The target was a DUF1257 domain-containing protein from Richelia intracellularis.

Target sequence: MSHFSTLRTKITDSEILTSSLNDLGIPVLINEDVRGYNGQHVCADIVAVLEGEYDLGWSRNADGSFDLIADLWGVAKKHNQTELINSINQKYAVNKTLKEVKQRGLQDANIKLVLK

Starting nanobody, numbered sequentially along the chain: QVQLVESGGGSVQAGGSLRLSCAASGKTSKINLVGWFRQAPGKEREGVAALSVIFGTTYYADSVKGRFTVSLDNAKNTVYLQMNSLKPEDTALYYCAASRYYRGDVLSPESYDYWGQGTQVTVSA

Backbone model:
């Protein structure tokens, strides 16, 4: 797309991405259009609905990672796009770590129950 | 547009069970979040349970955890609330709600776009 950029990410979990966006106060749509310049749009798997006329989108690649898809010039009109994207990635990393710690805690508890 | 119609309310004694149903019609394929709310006389509407349609994750208010179960039958476009071990304080008008969006506070009425008219649940001591 002429105004849409595609950026590789290390995001792999769509539920964690969705909850991370919600933690930042950003509403999420699934399998919807990402708004771009002059009414242009592309479909993405996960859409962060931003204030203004532009959105962020993520679409899963064959390797299971997500690409970020957005008209970043348009997003920059109302947002500091670098700080926003960094905040999303940081929240995602924290939430993924918390899920992994919780899973390890449950695995340890289940092991103790089985050995009893 | 989406229309929601609740059913299954009624009167029951404390310790009893009820199963509420919410039939959804219209443009339901875009619904991502469904929820149950309740309003007792003189109180504000409060979230009871919610379900993420795509992820299957369920959420419950602390006051109903372990007693209530929310579920979805996609084939029938119907959301259920199984209410067990009912208490007099569960007496309220129960509403079904739905949203196109995932939002952070799934038990807040402000997270929902579509609402049913409600079904009365009365639990006597």
């Amino acid at each position: 797309m002429s105004h849409f950029s595609t950026l590789r990410t290390k995001i792999t979990d769509s539920e964690i991405l969705t909850s991370s966006l919600n933690d930042l106060g950003i509403p999420v749509l699934i399998n919807e259009d990402v708004r771009g310049y002059n009414g242009q749009h592309v479909c993405a798997d996960i859409v962060a609905v931003l204030e203004g006329e532009y959105d962020l989108g993520w679409s899963r690649n064959a390797d299971g990672s997500f690409d970020l898809i957005a008209d970043l010039w348009g997003v920059a009109k109302k947002h500091n796009q670098t700080e926003l994207i960094n905040s999303i990635n940081q929240k995602y990393a924290v939430n993924k770590t918390l899920k992994e710690v919780k899973q390890r805690g449950l695995q340890d508890a289940n092991i103790k129950l089985v050995l009893k | 547009q989406v229309q929601l119609v609740e059913s299954g309310g009624g009167s029951v004694q404390a310790g009893g069970s009820l199963r509420l149903s919410c039939a959804a019609s219209g443009k339901t394929s875009k619904i991502n979040l469904v929820g149950w709310f309740r309003q007792a006389p003189g109180k504000e509407r409060e979230g009871v349970a919610a379900l993420s349609v795509i992820f299957g994750t369920t959420y419950y208010a602390d006051s109903v955890k372990g007693r209530f179960t929310v579920s979805l039958d996609n084939a029938k476009n119907t959301v259920y609330l199984q209410m067990n071990s009912l208490k007099p304080e569960d007496t309220a008008l129960y509403y079904c709600a739905a949203s196109r969006y995932y939002r952070g506070d799934v038990l807040s009425p402000e997270s929902y776009d579509y609402w049913g008219q409600g079904t009365q649940v009365t639990v006597s001591a």

Nothing was measured in the laboratory: every structure and outcome here was computed.

## Candidate 1: three CDR3 positions

Editing Arg100 to Gly, Tyr101 to Phe and Tyr102 to Ile was predicted to weaken the interaction greatly. Arg100 and Tyr101 had rested on target Leu29, while Tyr102 had packed against target Thr18 and Ile30 and made backbone hydrogen bonds to target Asn22 and Val28. No reliable complex emerged, and no single edit could be blamed.

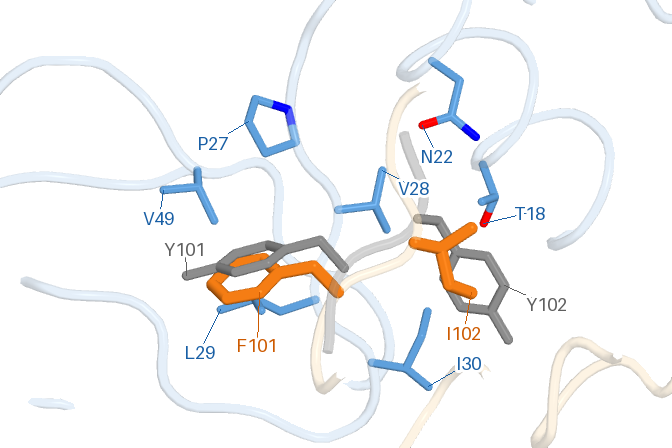
Tyr101 to Phe and Tyr102 to Ile near target Thr18, Asn22 and Pro27 to Ile30, with old side chains gray, new ones orange and target residues blue. Dashes in these pictures mark polar contacts in a single prediction; only those that persist from model to model count as bonds in the text.

## Candidate 2: positions 29 and 54

With Ser29 to Asp in CDR1 and Ile54 to Trp in CDR2, predicted binding improved. Position 29 made no lasting contact before or after. Ile54 had made none either, but the larger tryptophan reached target Ile30. This hydrophobic packing was the likelier cause, although the edits were not separated. Both were carried forward.

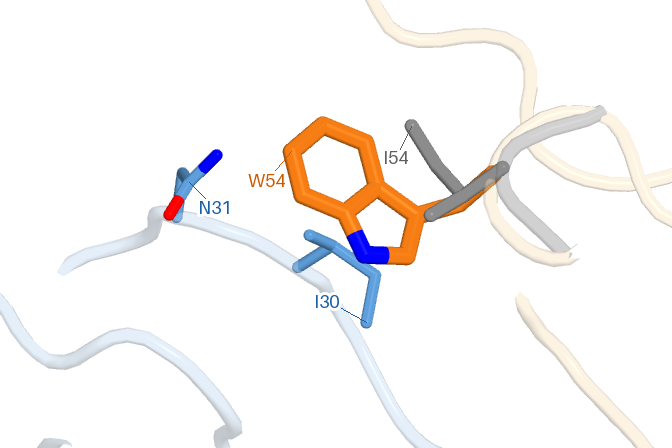
Ile54 to Trp, with target Ile30 and Asn31.

## Candidate 3: position 57

Relative to the best design so far, Thr57 to Ile in CDR2 weakened the predicted association. The threonine had hydrogen-bonded to target Glu15, on a helix. Isoleucine still touched that glutamate, but offered its carboxylate no hydrogen-bond donor, which probably explained the loss.

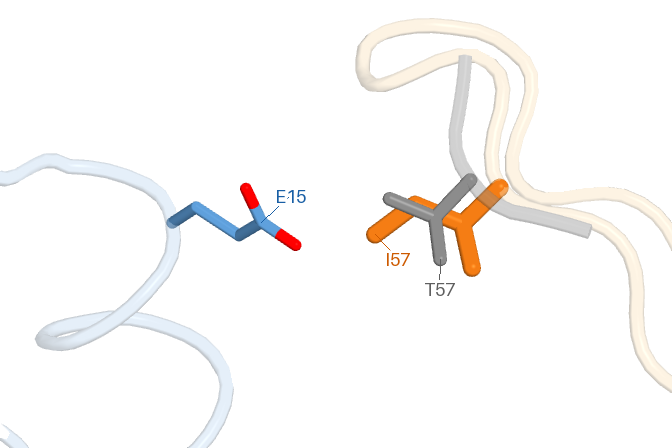
Thr57 to Ile, with target Glu15.

## Candidate 4: position 52

Ser52 to Leu in CDR2 raised the predicted affinity. Serine had made no consistent contact, and leucine only grazed target Glu15, too little to explain the gain. Elsewhere, the backbone of binder Gly104 acquired a hydrogen bond to target Asn22, so the effect may have been indirect. Leu52 was kept.

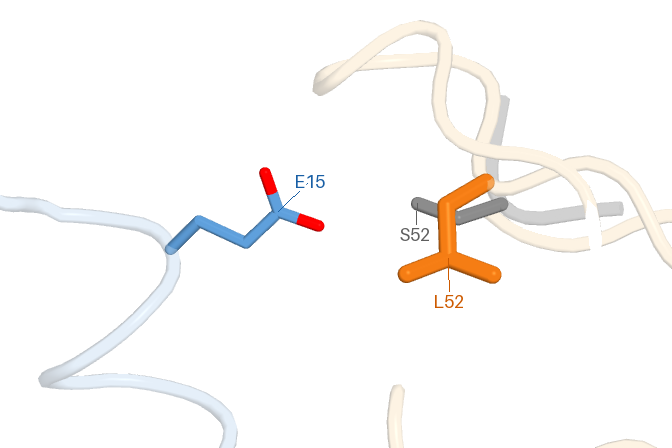
Ser52 to Leu, with target Glu15.

## Candidate 5: position 104

The binder with Gly104 to Lys in CDR3 was predicted to be far weaker than the best design so far. The glycine backbone had bonded to target Asn22; with lysine, the complex could not be modelled confidently. The loop may have needed glycine's small size or its freedom of backbone angles.

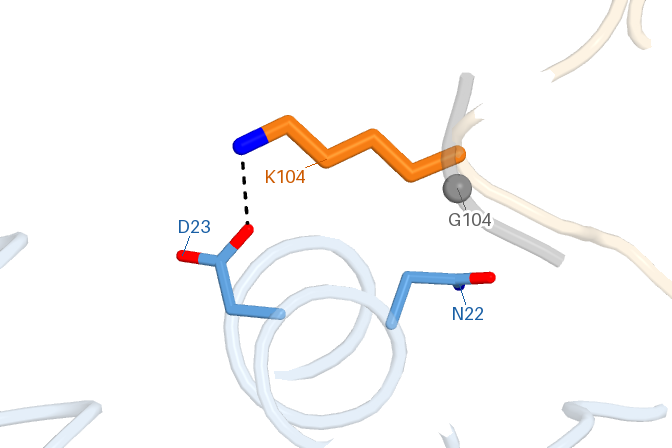
Gly104 to Lys, with target Asn22 and Asp23.

## Candidate 6: position 106

Val106 to Tyr in CDR3 left the predicted interaction essentially unchanged. Unlike valine, tyrosine reached the target, hydrogen-bonding to Asn22. Binder Phe55 also gained packing on target Ile30, and binder Arg103 on target Pro27, but the bond from binder Gly104 to target Asn22 disappeared. Gains and loss may have cancelled, and the edit was not adopted here.

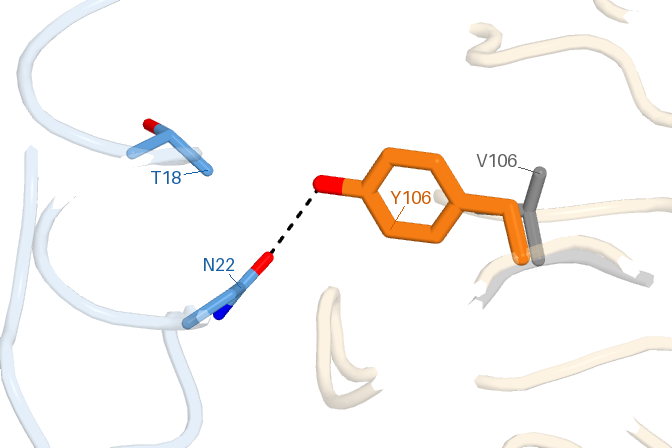
Val106 to Tyr, with target Thr18 and Asn22.

## Candidate 7: position 57

Under Thr57 to Ser, predicted binding was preserved. Serine retained the hydrogen bond to target Glu15, and binder Tyr59 added another without evident benefit. Compared with isoleucine, this suggested that threonine's hydroxyl mattered more than its methyl group. Thr57 stayed.

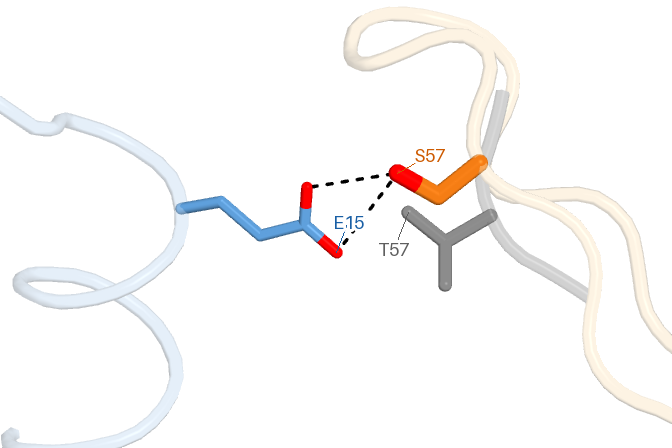
Thr57 to Ser, with target Glu15.

## Candidate 8: one edit in each CDR

Together, Lys30 to His, Tyr59 to Asn and Gly104 to Tyr sharply weakened the predicted association. Lys30 had formed a salt bridge with target Glu32, Tyr59 had brushed target Glu15, and Gly104 had bonded to target Asn22. No dependable structure was obtained. Histidine, mostly uncharged, would be a poor salt-bridge partner, but replacing Gly104 had already proved costly by itself, so the blame could not be divided.

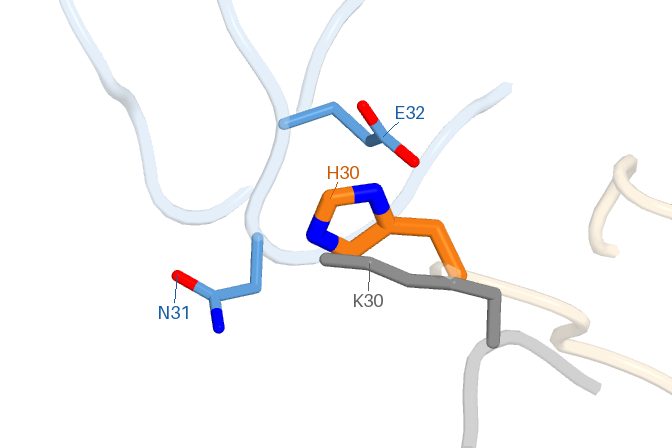
Lys30 to His, with target Asn31 and Glu32.

## Candidate 9: positions 55, 102 and 106

Combining Phe55 to Tyr in CDR2 with Tyr102 to Gln and Val106 to Tyr in CDR3 improved the predicted affinity. Tyr55 kept phenylalanine's packing on target Ser14, Glu15 and Thr18, and added hydrogen bonds to the side chain and backbone of that serine. Gln102 exchanged packing on target Thr18 and Ile30 for side-chain hydrogen bonds to target Thr18 and Asn22, preserving the backbone bonds to target Asn22 and Val28. Tyr106 packed against and bonded to target Asn22, which binder Gly104 released. Binder Tyr101 also reached target Val49, and binder Arg103 met target Pro27.

The new hydroxyls and amide appeared to suit the polar face of the target helix. Since Tyr106 alone had changed little, the gain probably required at least one of the other edits. All three were carried forward.

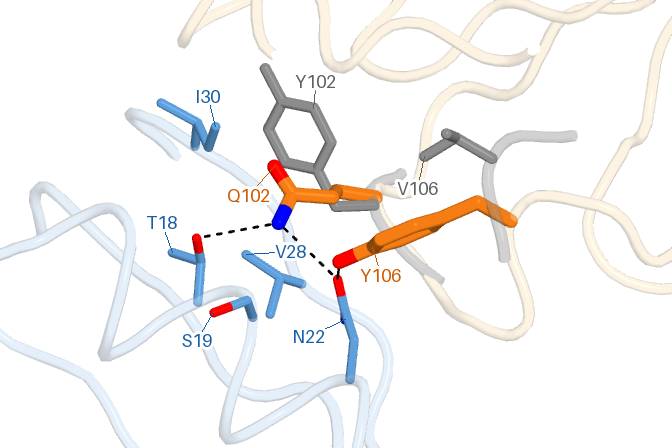
Tyr102 to Gln and Val106 to Tyr, with target Thr18, Ser19, Asn22, Val28 and Ile30.

## Candidate 10: one edit in each CDR

The binder with Asn32 to Asp, Thr57 to Ile and Tyr106 to Arg was computed to be much weaker than the best design so far. The original residues had contacted target Ile30, Glu15 and Asn22, respectively; their replacements yielded no trustworthy complex. Ile57 had been unfavorable alone, and new charges beside uncharged partners may have added to the cost.

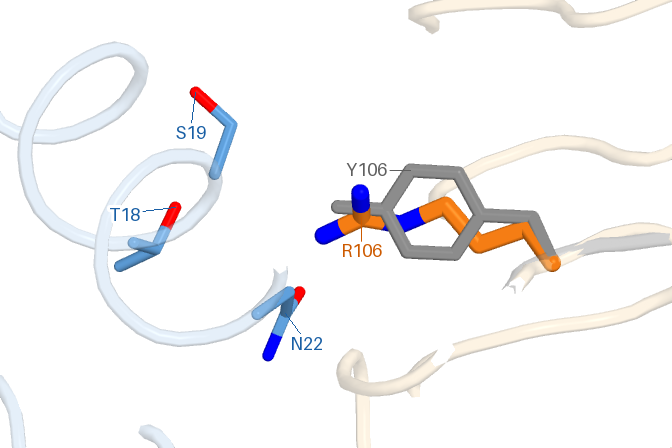
Tyr106 to Arg, laid onto the earlier design's pose, with target Thr18, Ser19 and Asn22.

## Candidate 11: position 101

Tyr101 to Phe in CDR3 had little effect on the predicted interaction. Both rings packed on target Pro27, Leu29 and Val49, a nonpolar patch with no apparent need for a hydroxyl. Binder Asn32 lost its contact with target Ile30 at no clear cost. Tyr101 was retained, but the result pointed toward the other two edits as the trouble in candidate 1.

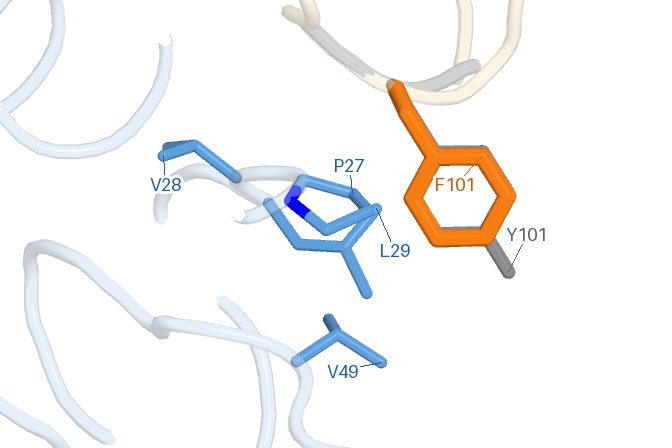
Tyr101 to Phe, with target Pro27, Val28, Leu29 and Val49.

## Candidate 12: position 57

With Thr57 to Arg, predicted binding was severely impaired. Arginine might have replaced the hydrogen bond to target Glu15 with a salt bridge, yet no convincing binding arrangement was found. The position apparently needed a short donor, such as threonine or serine, more than a complementary charge.

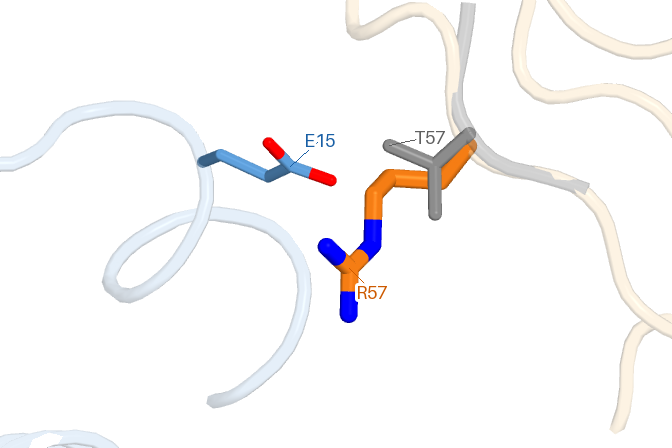
Thr57 to Arg, laid onto the earlier design's pose, with target Glu15.

## Candidate 13: position 55

Against the best design so far, Tyr55 to Arg greatly weakened the predicted association. Tyrosine had lain against target Ser14, Glu15 and Thr18, whereas the arginine variant could not be placed with confidence. A flexible, charged chain probably could not replace the broad ring, even with a glutamate nearby.

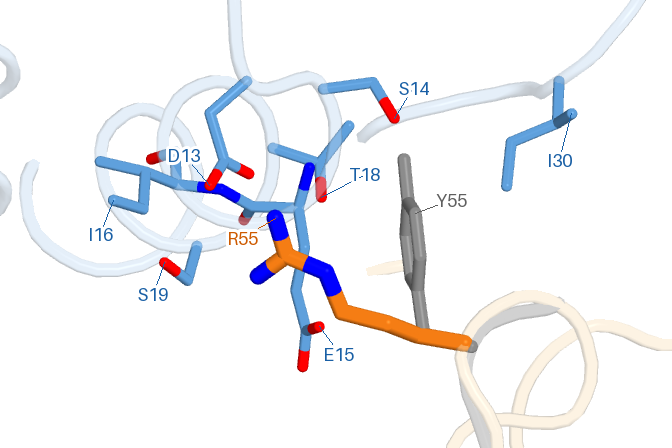
Tyr55 to Arg, laid onto the earlier design's pose, with target Asp13 to Ile16, Thr18, Ser19 and Ile30.

## Candidate 14: position 55

Tyr55 to Glu lowered the predicted affinity. Glutamate kept a hydrogen bond to target Ser14 but lost the bond to its backbone and the packing on target Ser14 and Thr18. It also brought negative charge against target Glu15. Lost packing and repulsion probably outweighed the new contacts of binder Trp54 with target Ser14 and Ile46.

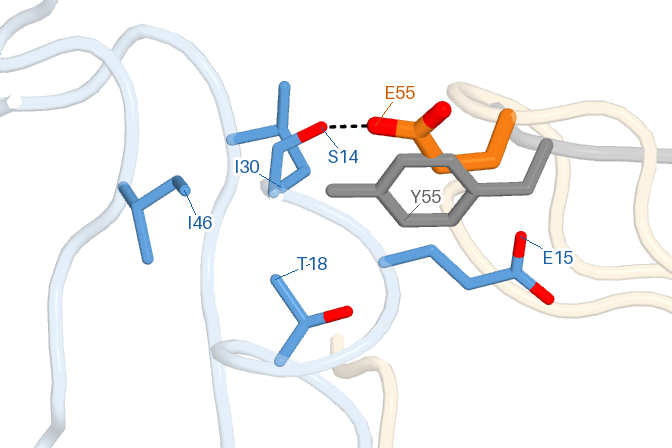
Tyr55 to Glu, with target Ser14, Glu15, Thr18, Ile30 and Ile46.

## Candidate 15: positions 55 and 102

The binder with Tyr55 to Asn and Gln102 to Ile was predicted to be far weaker than the best design so far. Asn55 gave up tyrosine's contacts and scarcely reached target Glu15, although binder Trp54 now touched target Ser14. Ile102 kept the backbone bonds but traded glutamine's side-chain hydrogen bonds for packing on target Thr18 and Ile30. Both edits removed hydrogen bonds to the helix, and either could have contributed.

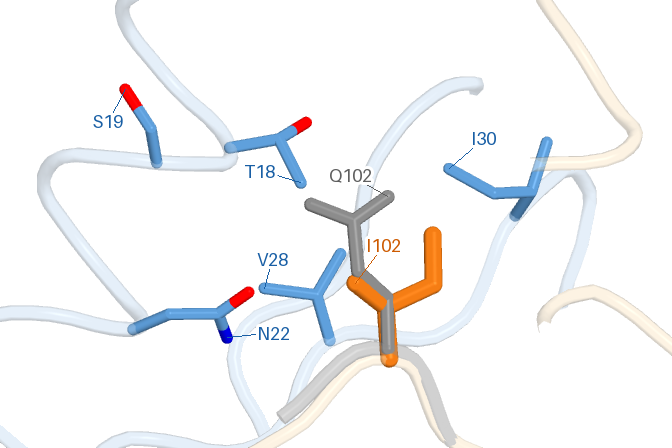
Gln102 to Ile, with target Thr18, Ser19, Asn22, Val28 and Ile30.

## Candidate 16: position 103

Arg103 to Tyr in CDR3 weakened the predicted interaction greatly. Arginine had packed on target Pro27, and tyrosine extended this to target Gly25 and Ile26. However, binder Gln102 lost both hydrogen bonds to target Asn22, and binder Tyr101 left target Val49, although binder Gly104 regained its bond to that asparagine. The ring seemed to gain local contact by displacing its neighbors.

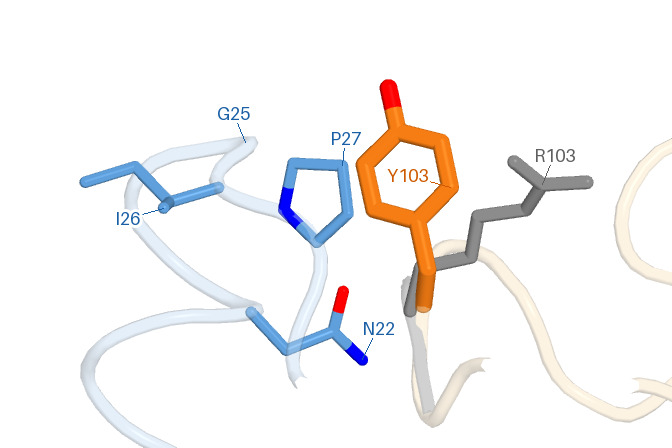
Arg103 to Tyr, with target Asn22, Gly25, Ile26 and Pro27.

## What the target wants from a binder

Candidate 9 was best overall, with a confidently modelled interface and much stronger predicted binding than the start. It carried Ser29 to Asp, Ser52 to Leu, Ile54 to Trp, Phe55 to Tyr, Tyr102 to Gln and Val106 to Tyr.

Final sequence: QVQLVESGGGSVQAGGSLRLSCAASGKTDKINLVGWFRQAPGKEREGVAALLVWYGTTYYADSVKGRFTVSLDNAKNTVYLQMNSLKPEDTALYYCAASRYQRGDYLSPESYDYWGQGTQVTVSA

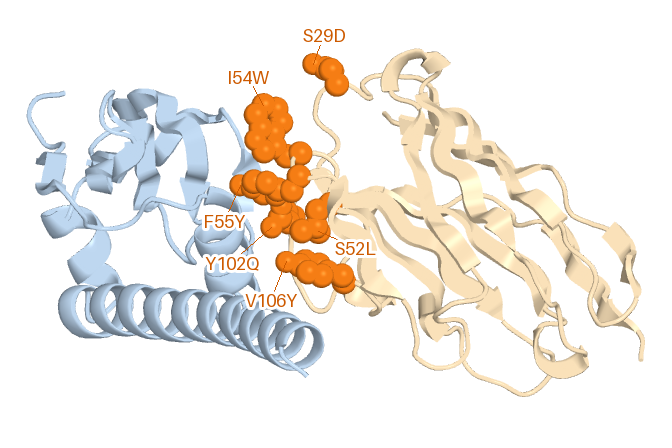
The final complex, with the target pale blue, the binder pale orange and side chains differing from the start as orange spheres.

Along the target helix, the predictions favored an aromatic ring at binder position 55 and a short hydroxyl side chain at 57, facing target Glu15. They favored binder Gln102 and Tyr106, adopted together with Tyr55, for hydrogen bonding around target Thr18 and Asn22, while the backbone at 102 stayed paired with target Val28.

On the neighboring strand and loops, the favored design placed Trp54 against target Ile30, Arg103 against target Pro27, and a ring at 101, where tyrosine or phenylalanine served, over target Pro27, Leu29 and Val49. Binder Lys30 and Arg100 formed salt bridges with target Glu32, though neither was tested alone. Leucine was preferred to serine at binder position 52, despite little direct contact.

The predictions argued against charged side chains at binder position 55, isoleucine or arginine at 57, tyrosine at 103 and large replacements for Gly104. Added contacts were of little use when they came at the expense of the hydrogen bonds to the target helix.